Editing an antibody Fv against a DUF1120 protein

Target, a DUF1120 domain-containing protein from Pseudomonadota: MKKVLALTLLSCAALSAGTANAQSAEIRVTGKIVPDACQASFSNGGNVDYNVISSDKLKNDLVTKLEPRRLSLSVTCNAASKVSLKMTDNRSGTAAGGAGDGYDFGLGGKNTGSYTLELASATSDGDAATVLTDTSGDGTWTNDLTGFKADGSFRKSFATGAATTPGAYATVTSDIVVSPVINKLSELDIGQGIDLDGSATLELAYL

Starting Fv: VH: QVQLVQSGAEVKKPGASVKVSCKAFGYTFTDYGIHWVRQAPGQGLEWVGWIKTDDGETNYAQKFQGRVTMTRDTSISTAYMELSRLRSDDTAVYYCARYVEGVDIFDIWGQGTMVTVSS VL: DIQMTQSPSSVSASVGDRVTIACRASESIIIWLNWYQQRPGKAPQLLIYARALLMSGVPSRFSGSGSGTDFTLTINSLQPEDFATYYCQQILEGIATFGGGTKLEIK

Predicted structure:
Amino acid sequence: MKKVLALTLLSCAALSAGTANAQSAEIRVTGKIVPDACQASFSNGGNVDYNVISSDKLKNDLVTKLEPRRLSLSVTCNAASKVSLKMTDNRSGTAAGGAGDGYDFGLGGKNTGSYTLELASATSDGDAATVLTDTSGDGTWTNDLTGFKADGSFRKSFATGAATTPGAYATVTSDIVVSPVINKLSELDIGQGIDLDGSATLELAYL
Amino acid sequence: QVQLVQSGAEVKKPGASVKVSCKAFGYTFTDYGIHWVRQAPGQGLEWVGWIKTDDGETNYAQKFQGRVTMTRDTSISTAYMELSRLRSDDTAVYYCARYVEGVDIFDIWGQGTMVTVSS
Amino acid sequence: DIQMTQSPSSVSASVGDRVTIACRASESIIIWLNWYQQRPGKAPQLLIYARALLMSGVPSRFSGSGSGTDFTLTINSLQPEDFATYYCQQILEGIATFGGGTKLEIK
Repeated sequence: MKKVLALTLLSCAALSAGTANAQSAEIRVTGKIVPDACQASFSNGGNVDYNVISSDKLKNDLVTKLEPRRLSLSVTCNAASKVSLKMTDNRSGTAAGGAGDGYDFGLGGKNTGSYTLELASATSDGDAATVLTDTSGDGTWTNDLTGFKADGSFRKSFATGAATTPGAYATVTSDIVVSPVINKLSELDIGQGIDLDGSATLELAYL
Repeated sequence: QVQLVQSGAEVKKPGASVKVSCKAFGYTFTDYGIHWVRQAPGQGLEWVGWIKTDDGETNYAQKFQGRVTMTRDTSISTAYMELSRLRSDDTAVYYCARYVEGVDIFDIWGQGTMVTVSS
Repeated sequence: DIQMTQSPSSVSASVGDRVTIACRASESIIIWLNWYQQRPGKAPQLLIYARALLMSGVPSRFSGSGSGTDFTLTINSLQPEDFATYYCQQILEGIATFGGGTKLEIK
């Protein structure tokens, strides 16, 4: 009789009725609690390339100024934070043709040249910002310096409005103006060519 | 020896014109621009304008637009500044200076030319 | 146009003194500030370019510093021959502007 087979199919139908219980939906509540954090990034991956420079554009008895270039700096925090920035020269000891006053970052090699780094056109949370500098690390801020020292001794921070001390911001932007000089041609050995090989690290710290 | 030598002192009446020369020695004249700077007696330095010695392009301070003309003669390595419609407050020493492009300095100055405007 | 403001307009000092002259630009000139010395009756002479680079033959008692808008010229151990007027200057896109000058009088 066909009823035994029908009971087997009904057992499969009972398993199908079990799939109605398997249509339950899950709600997940997930996330991660993290401490406050900021990240810094540069436009163009932080790269400034002068390509090929012909030696006939260099001065024999004076340094040669290259055209300044700009990078965009962005500091983005997950919550409004007071931050400080400093730059450290990764080519320490190679600066040449610069002022010798601590602003000169090295271009690598023996005595190729130097460059300076300066903040410009700063904003904080969309408002125009003043660049603040702590020259000694003691929390005393001045507003009349924009250049970084190559040894990292200057800390930079930002203020908006009439404030004279660092504010807390979620987003800070600034241009970084890169201003290279090439040493006097009379002091260079260009027979094999000379690479420009500057490198500096931006360090972000919390105030 | 690199130098700039200017023409001698001039005494002019109001309404006249003066043309000061600046001759270059010891370098390739067309490799550097020439700027003109004046100094009234007891006063500071005032920029008048520049000329590119290679093509003759000029740029004048707004104060002197319409009264100053700068020219050069590359065959004799000489720059000129002509100031017209002179008035008593144009009385000054006029300097030429060699401009070094790429470092933006005036590295060599002429000795100056005294222009006196008096009735 | 960039305006250059010098201070003080004059200073009296003794031989051996340290003298500091300030120059402020109306907008950033980065590092491209020059200092000229003008002795009485003479043409100006370039002392310092690019804020702090000494021209050949300039004594080491002269120094410059600064960046952005604020610059200084310092004379350490003032000598009688330093009696002169000092001018700061910048050039942007071929347009030169000078500070008003600082007359240094030695007593």

Numbering runs sequentially along each chain. Binder residues are marked heavy or light, and all others are the target's. The site joined three patches: the stretch from Lys57 to Pro68, an acidic loop from Gly97 to Asp104, and a strand surface around Thr116, Ser179 and Val181. Heavy CDR3 met the first, light CDR2 bridged the first and second, and light CDR1 the first and third.

All structures and effects on binding were computed, and none was measured. Each step was made on, and compared with, the best design so far, called the reference.

Step 1, light R51K, improved predicted binding. The arginine had formed salt bridges with Asp101 and Asp104 and leaned on Tyr103. Lysine kept the Asp101 bridge and lay against Ala99, while light Leu53 reached Gly97 and light Ser67 reached Tyr103. The slimmer cation may have let its neighbours settle onto the acidic loop. The edit was kept.

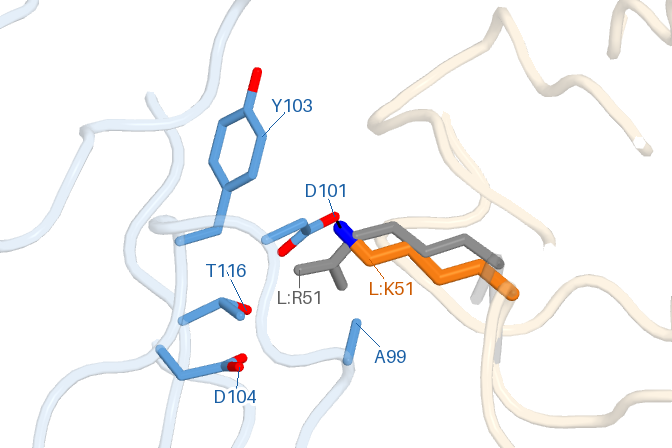
Light R51K near Ala99, Asp101 and Asp104, with the old side chain gray, the new one orange and target residues blue. In every panel, a dashed line is a polar contact in that particular model; the discussion ignores those that don't recur across predictions.

Step 2 was heavy G102W, and modelled affinity was lowered. The backbone hydrogen bond to Lys65 survived, the indole rested on Lys59, and heavy Val103 met Val63. However, heavy Glu101 lost its backbone bond to Lys59 and light Leu53 left Gly97, so fitting the ring perhaps cost more than it returned. The edit was dropped.

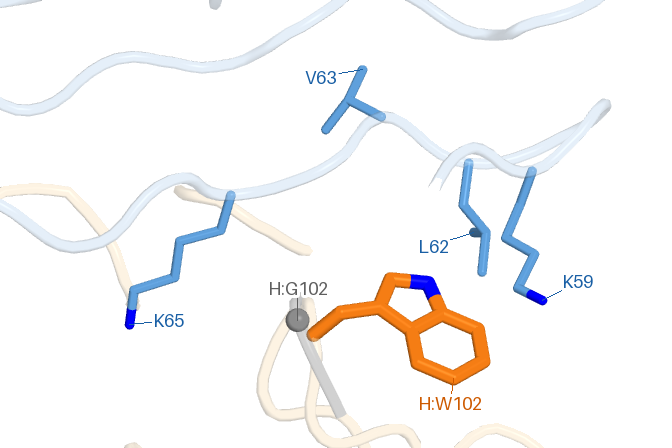
Heavy G102W with Lys59, Leu62, Val63 and Lys65.

For step 3, light I31Q, the predicted outcome was a gain of affinity. Both residues only grazed Thr116 and Val181, so the contacts did not explain it, though an amide may suit a loosely buried position better than a hydrocarbon. Glutamine entered the reference.

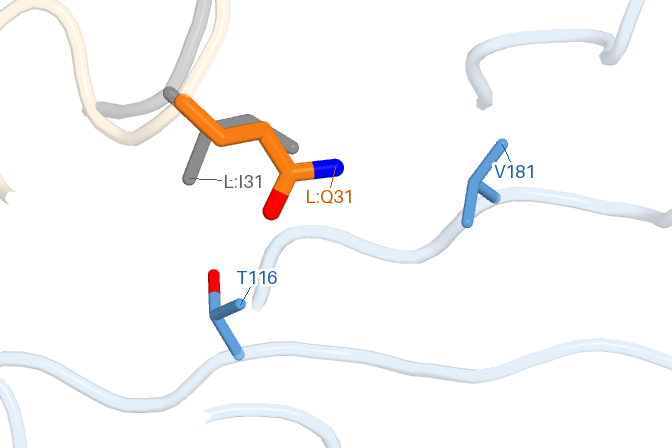
Light I31Q beside Thr116 and Val181.

Step 4, heavy Y99D/G102N, strengthened the computed interaction. Heavy position 99 had no lasting target contact before or after, and heavy Asn102 made the same backbone bond to Lys65 as glycine. Neither edit could be credited alone, and both were carried forward.

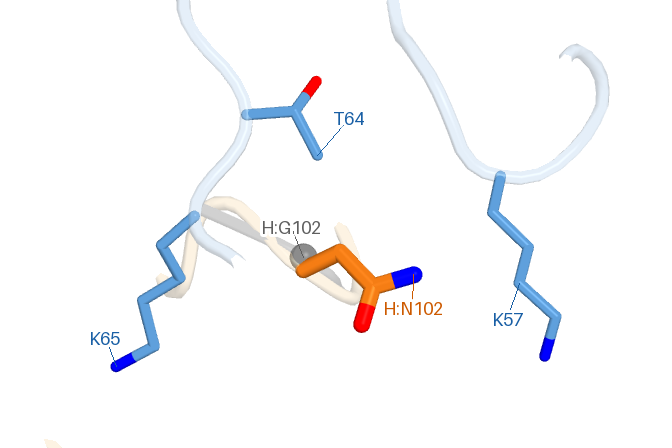
Heavy G102N with Lys57, Thr64 and Lys65.

Step 5 tested light W32Y. Predicted verdict: neutral. Tryptophan had rested against Lys65 and Val181, whereas tyrosine rested against Lys65 and Pro68, apparently an even trade between aromatic rings. The reference kept tryptophan.

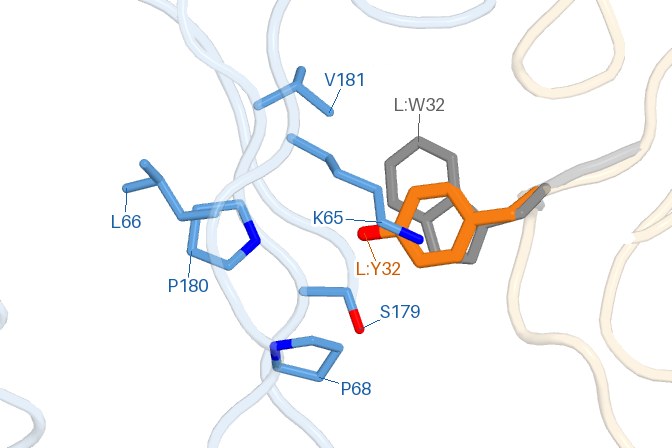
Light W32Y among Lys65, Pro68 and Val181.

Step 6, light E93K, did essentially nothing to predicted binding. Neither side chain engaged the target consistently, which probably explained why a charge reversal mattered so little. It was not adopted.

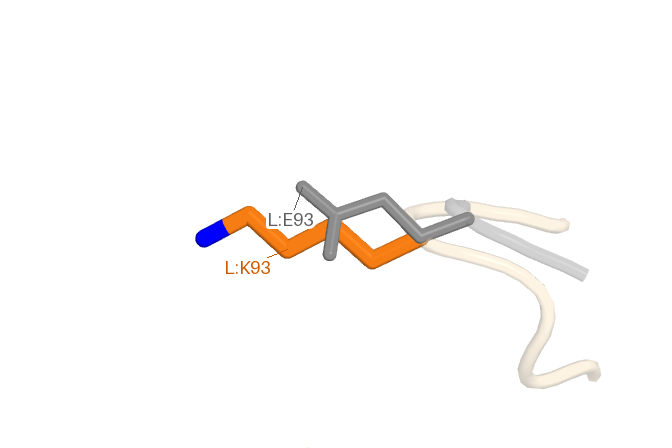
Light E93K, with no target residue near enough to draw.

Step 7 was light K51H, and modelled affinity fell sharply. The Asp101 salt bridge became a hydrogen bond, and the Ala99 contact disappeared. Histidine, shorter and mostly uncharged, was likely a poor partner for an acidic loop. Lysine stayed.

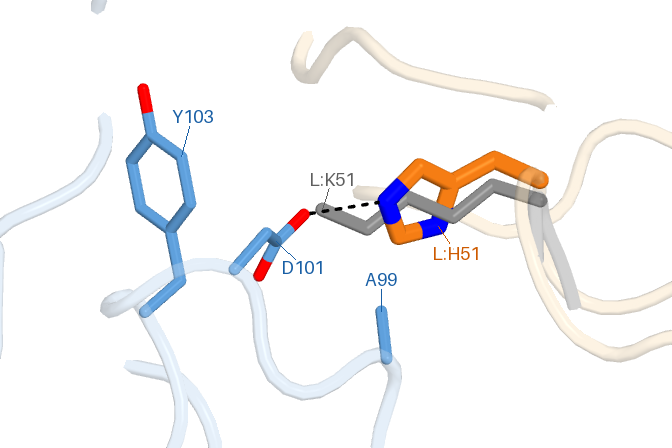
Light K51H with Ala99, Asp101 and Tyr103.

For step 8, heavy N102T, the prediction was a loss of affinity. The backbone bond to Lys65 held, and heavy Tyr32 gained a hydrogen bond to Lys59. But heavy Val100 came away from Lys59, and heavy Val103 from both Lys59 and Leu62. Threonine branches next to the backbone and may have reshaped the loop. Asparagine was retained.

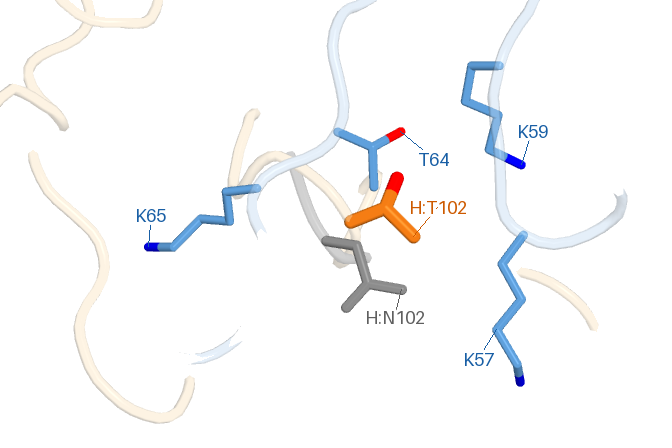
Heavy N102T near Lys57, Lys59, Thr64 and Lys65.

Step 9, heavy D99H with light Q31I/A52S/I91V, greatly weakened the computed interaction. Light Ser52 added a hydrogen bond to the Ala99 backbone, and heavy Asn102 gained contacts with Lys59, Val63 and Thr64. Against that, heavy Val100 and heavy Val103 again lost their packing, and light position 31 no longer brushed Asp104 or Ser179. Heavy position 99 and light position 91 still had no stable contact. The loss could not be assigned to one edit, and the set was discarded.

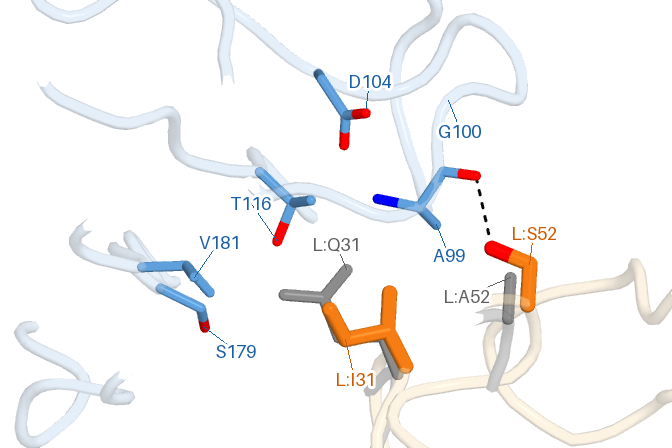
Light Q31I/A52S with Ala99, Asp104, Thr116, Ser179 and Val181.

Step 10 tested light Q31I alone. Predicted verdict: loss, in agreement with step 3. Isoleucine exchanged faint contacts with Asp104 and Ser179 for one with Glu118, and these polar surroundings plausibly preferred glutamine, which stayed. The drop was smaller than in step 9, suggesting that the other edits there had also cost something.

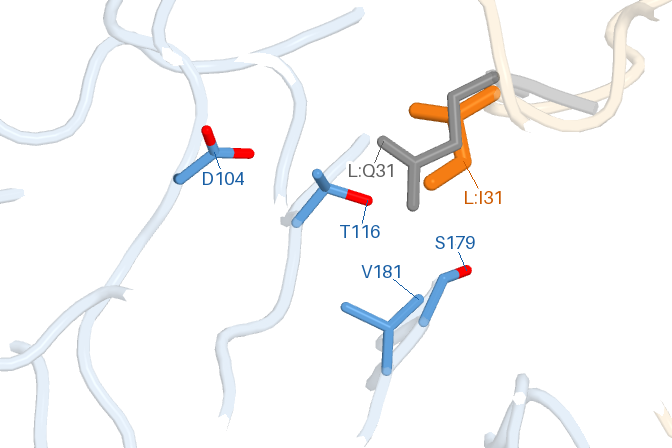
Light Q31I beside Asp104, Thr116, Ser179 and Val181.

Step 11, heavy V100E/N102W/V103F with light Q31S, reduced predicted binding severely. The complex could not be modelled reliably, so there were no new contacts to read. The edits replaced both valines that lay on Lys59 and put two large rings side by side, possibly crowding heavy CDR3. None was kept.

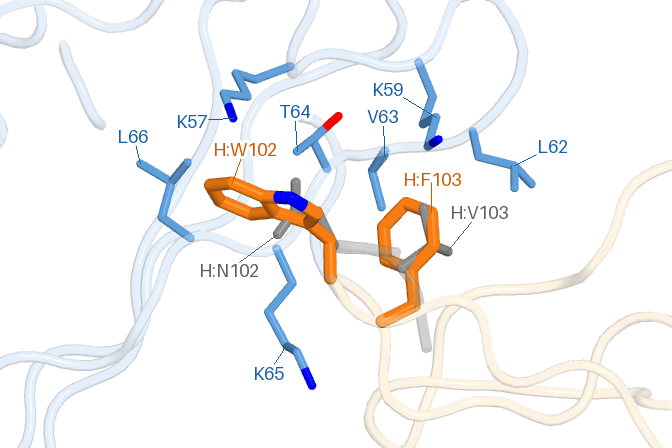
Heavy N102W/V103F with Lys57, Lys59 and the stretch from Leu62 to Leu66.

Step 12 was light I30L, and modelled affinity was neither raised nor lowered. Isoleucine had skimmed Pro68, Thr116, Glu118, Val177 and Ser179, while leucine sat more firmly on Pro68 and Val177. Closer hydrophobic contact here seemed to add little, and the reference stood.

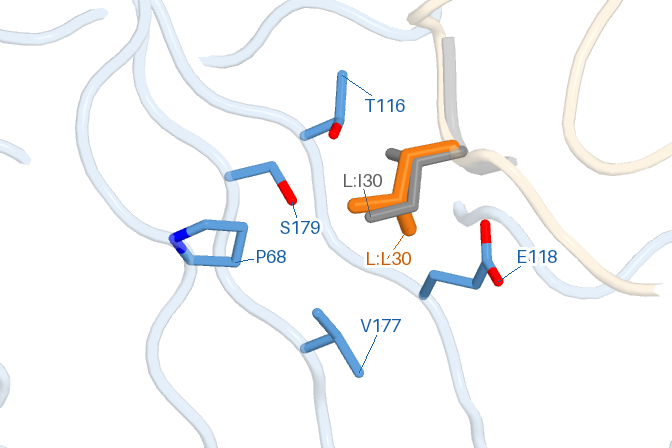
Light I30L among Pro68, Thr116, Glu118, Val177 and Ser179.

For step 13, light Y49F, the predicted outcome was a large loss of affinity. This framework ring still covered Leu62 and Val63, but without its hydroxyl it could not hydrogen-bond to the Val63 backbone. Heavy Ile105 also lost Leu62, and light Leu53 lost Val63. The bond probably held this stretch in place for both chains. Tyrosine remained.

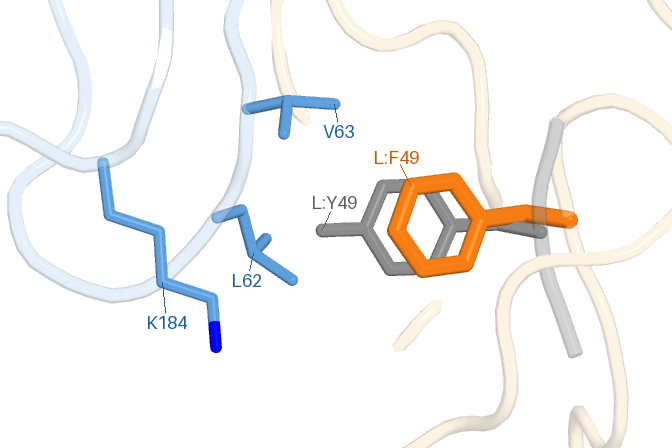
Light Y49F with Leu62, Val63 and Lys184.

Step 14, light I30G/W32Y/I91V/E93K, strengthened the computed interaction. Light Tyr32 gave up Val181, lay against Lys65, Pro68 and Ser179, and hydrogen-bonded to the backbones of Leu66 and Pro180. Light Val91 gained a backbone bond with Lys65, and light Gln31 settled on Thr116 and bonded to the Ser179 backbone. Light Gly30 only skimmed the strands, light Lys93 brushed Glu67, and light Ser28 lost a hydrogen bond to Glu118. Light W32Y and light E93K had each been neutral alone. The smaller residues at light positions 30 and 91 may have let the tyrosine approach more closely, but no variant isolated this. All four edits joined the reference.

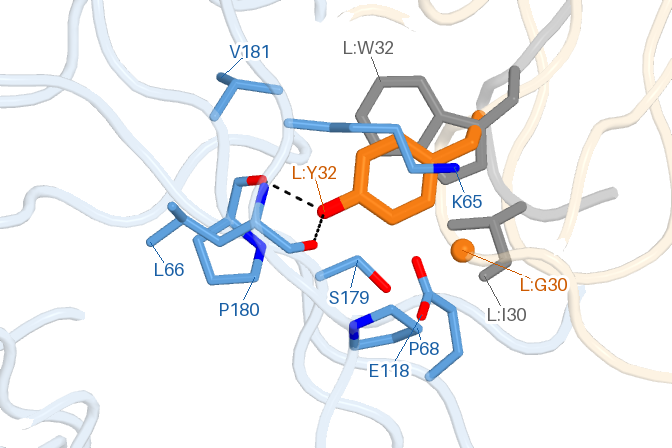
Light I30G/W32Y with Lys65, Leu66, Pro68, Ser179 and Pro180.

Step 15 tested heavy N102G with light Q31I/Y32W/K51R, all returns to starting residues. Predicted verdict: a large loss. Hydrogen bonds to the target backbone vanished at Lys57 (from heavy Asn102), Ser179 (light Gln31), and Leu66 and Pro180 (light Tyr32). Light Val91 also lost Lys65, and light Ser67 lost Tyr103. Light Arg51 regained Asp104, heavy Glu101 regained Lys59 and light Ser28 regained Glu118, apparently without making up the difference. The reference was unchanged.

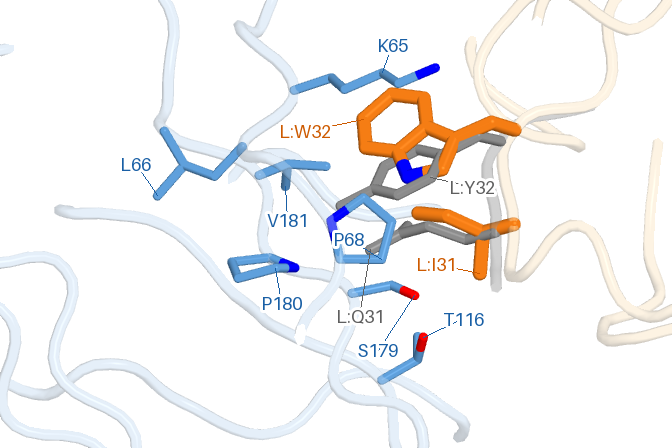
Light Q31I/Y32W near Lys65, Leu66, Thr116, Ser179, Pro180 and Val181.

The best design came from step 14 and carried heavy Y99D/G102N with light I30G/I31Q/W32Y/R51K/I91V/E93K. Its interface was modelled with confidence, and it was predicted to bind far better than the start.

Final Fv: VH: QVQLVQSGAEVKKPGASVKVSCKAFGYTFTDYGIHWVRQAPGQGLEWVGWIKTDDGETNYAQKFQGRVTMTRDTSISTAYMELSRLRSDDTAVYYCARDVENVDIFDIWGQGTMVTVSS VL: DIQMTQSPSSVSASVGDRVTIACRASESIGQYLNWYQQRPGKAPQLLIYAKALLMSGVPSRFSGSGSGTDFTLTINSLQPEDFATYYCQQVLKGIATFGGGTKLEIK

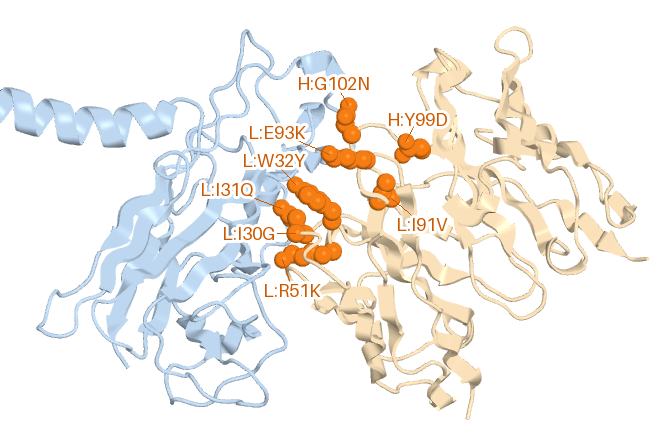
The final complex, with the target pale blue, the binder pale orange and side chains that differ from the start as orange spheres.

Overall, the predictions favored a binder that hydrogen-bonded to this target's backbone and packed closely around those bonds. That meant tyrosine at light 49 for Val63, glutamine at light 31 for Ser179 and, alongside the edits that accompanied them, asparagine at heavy 102 for Lys57 and Lys65 and tyrosine at light 32 for Leu66 and Pro180. Heavy Val100, heavy Val103, heavy Ile105, light Leu53 and light Met55 supplied hydrophobic cover for Lys59, Leu62 and Val63. Opposite charges met where heavy Asp104 faced Lys65 and where light position 51 faced Asp101, with lysine preferred to arginine. The predictions argued against removing the light Tyr49 hydroxyl, and against histidine at light 51, isoleucine at light 31, and bulky or beta-branched residues at heavy 102.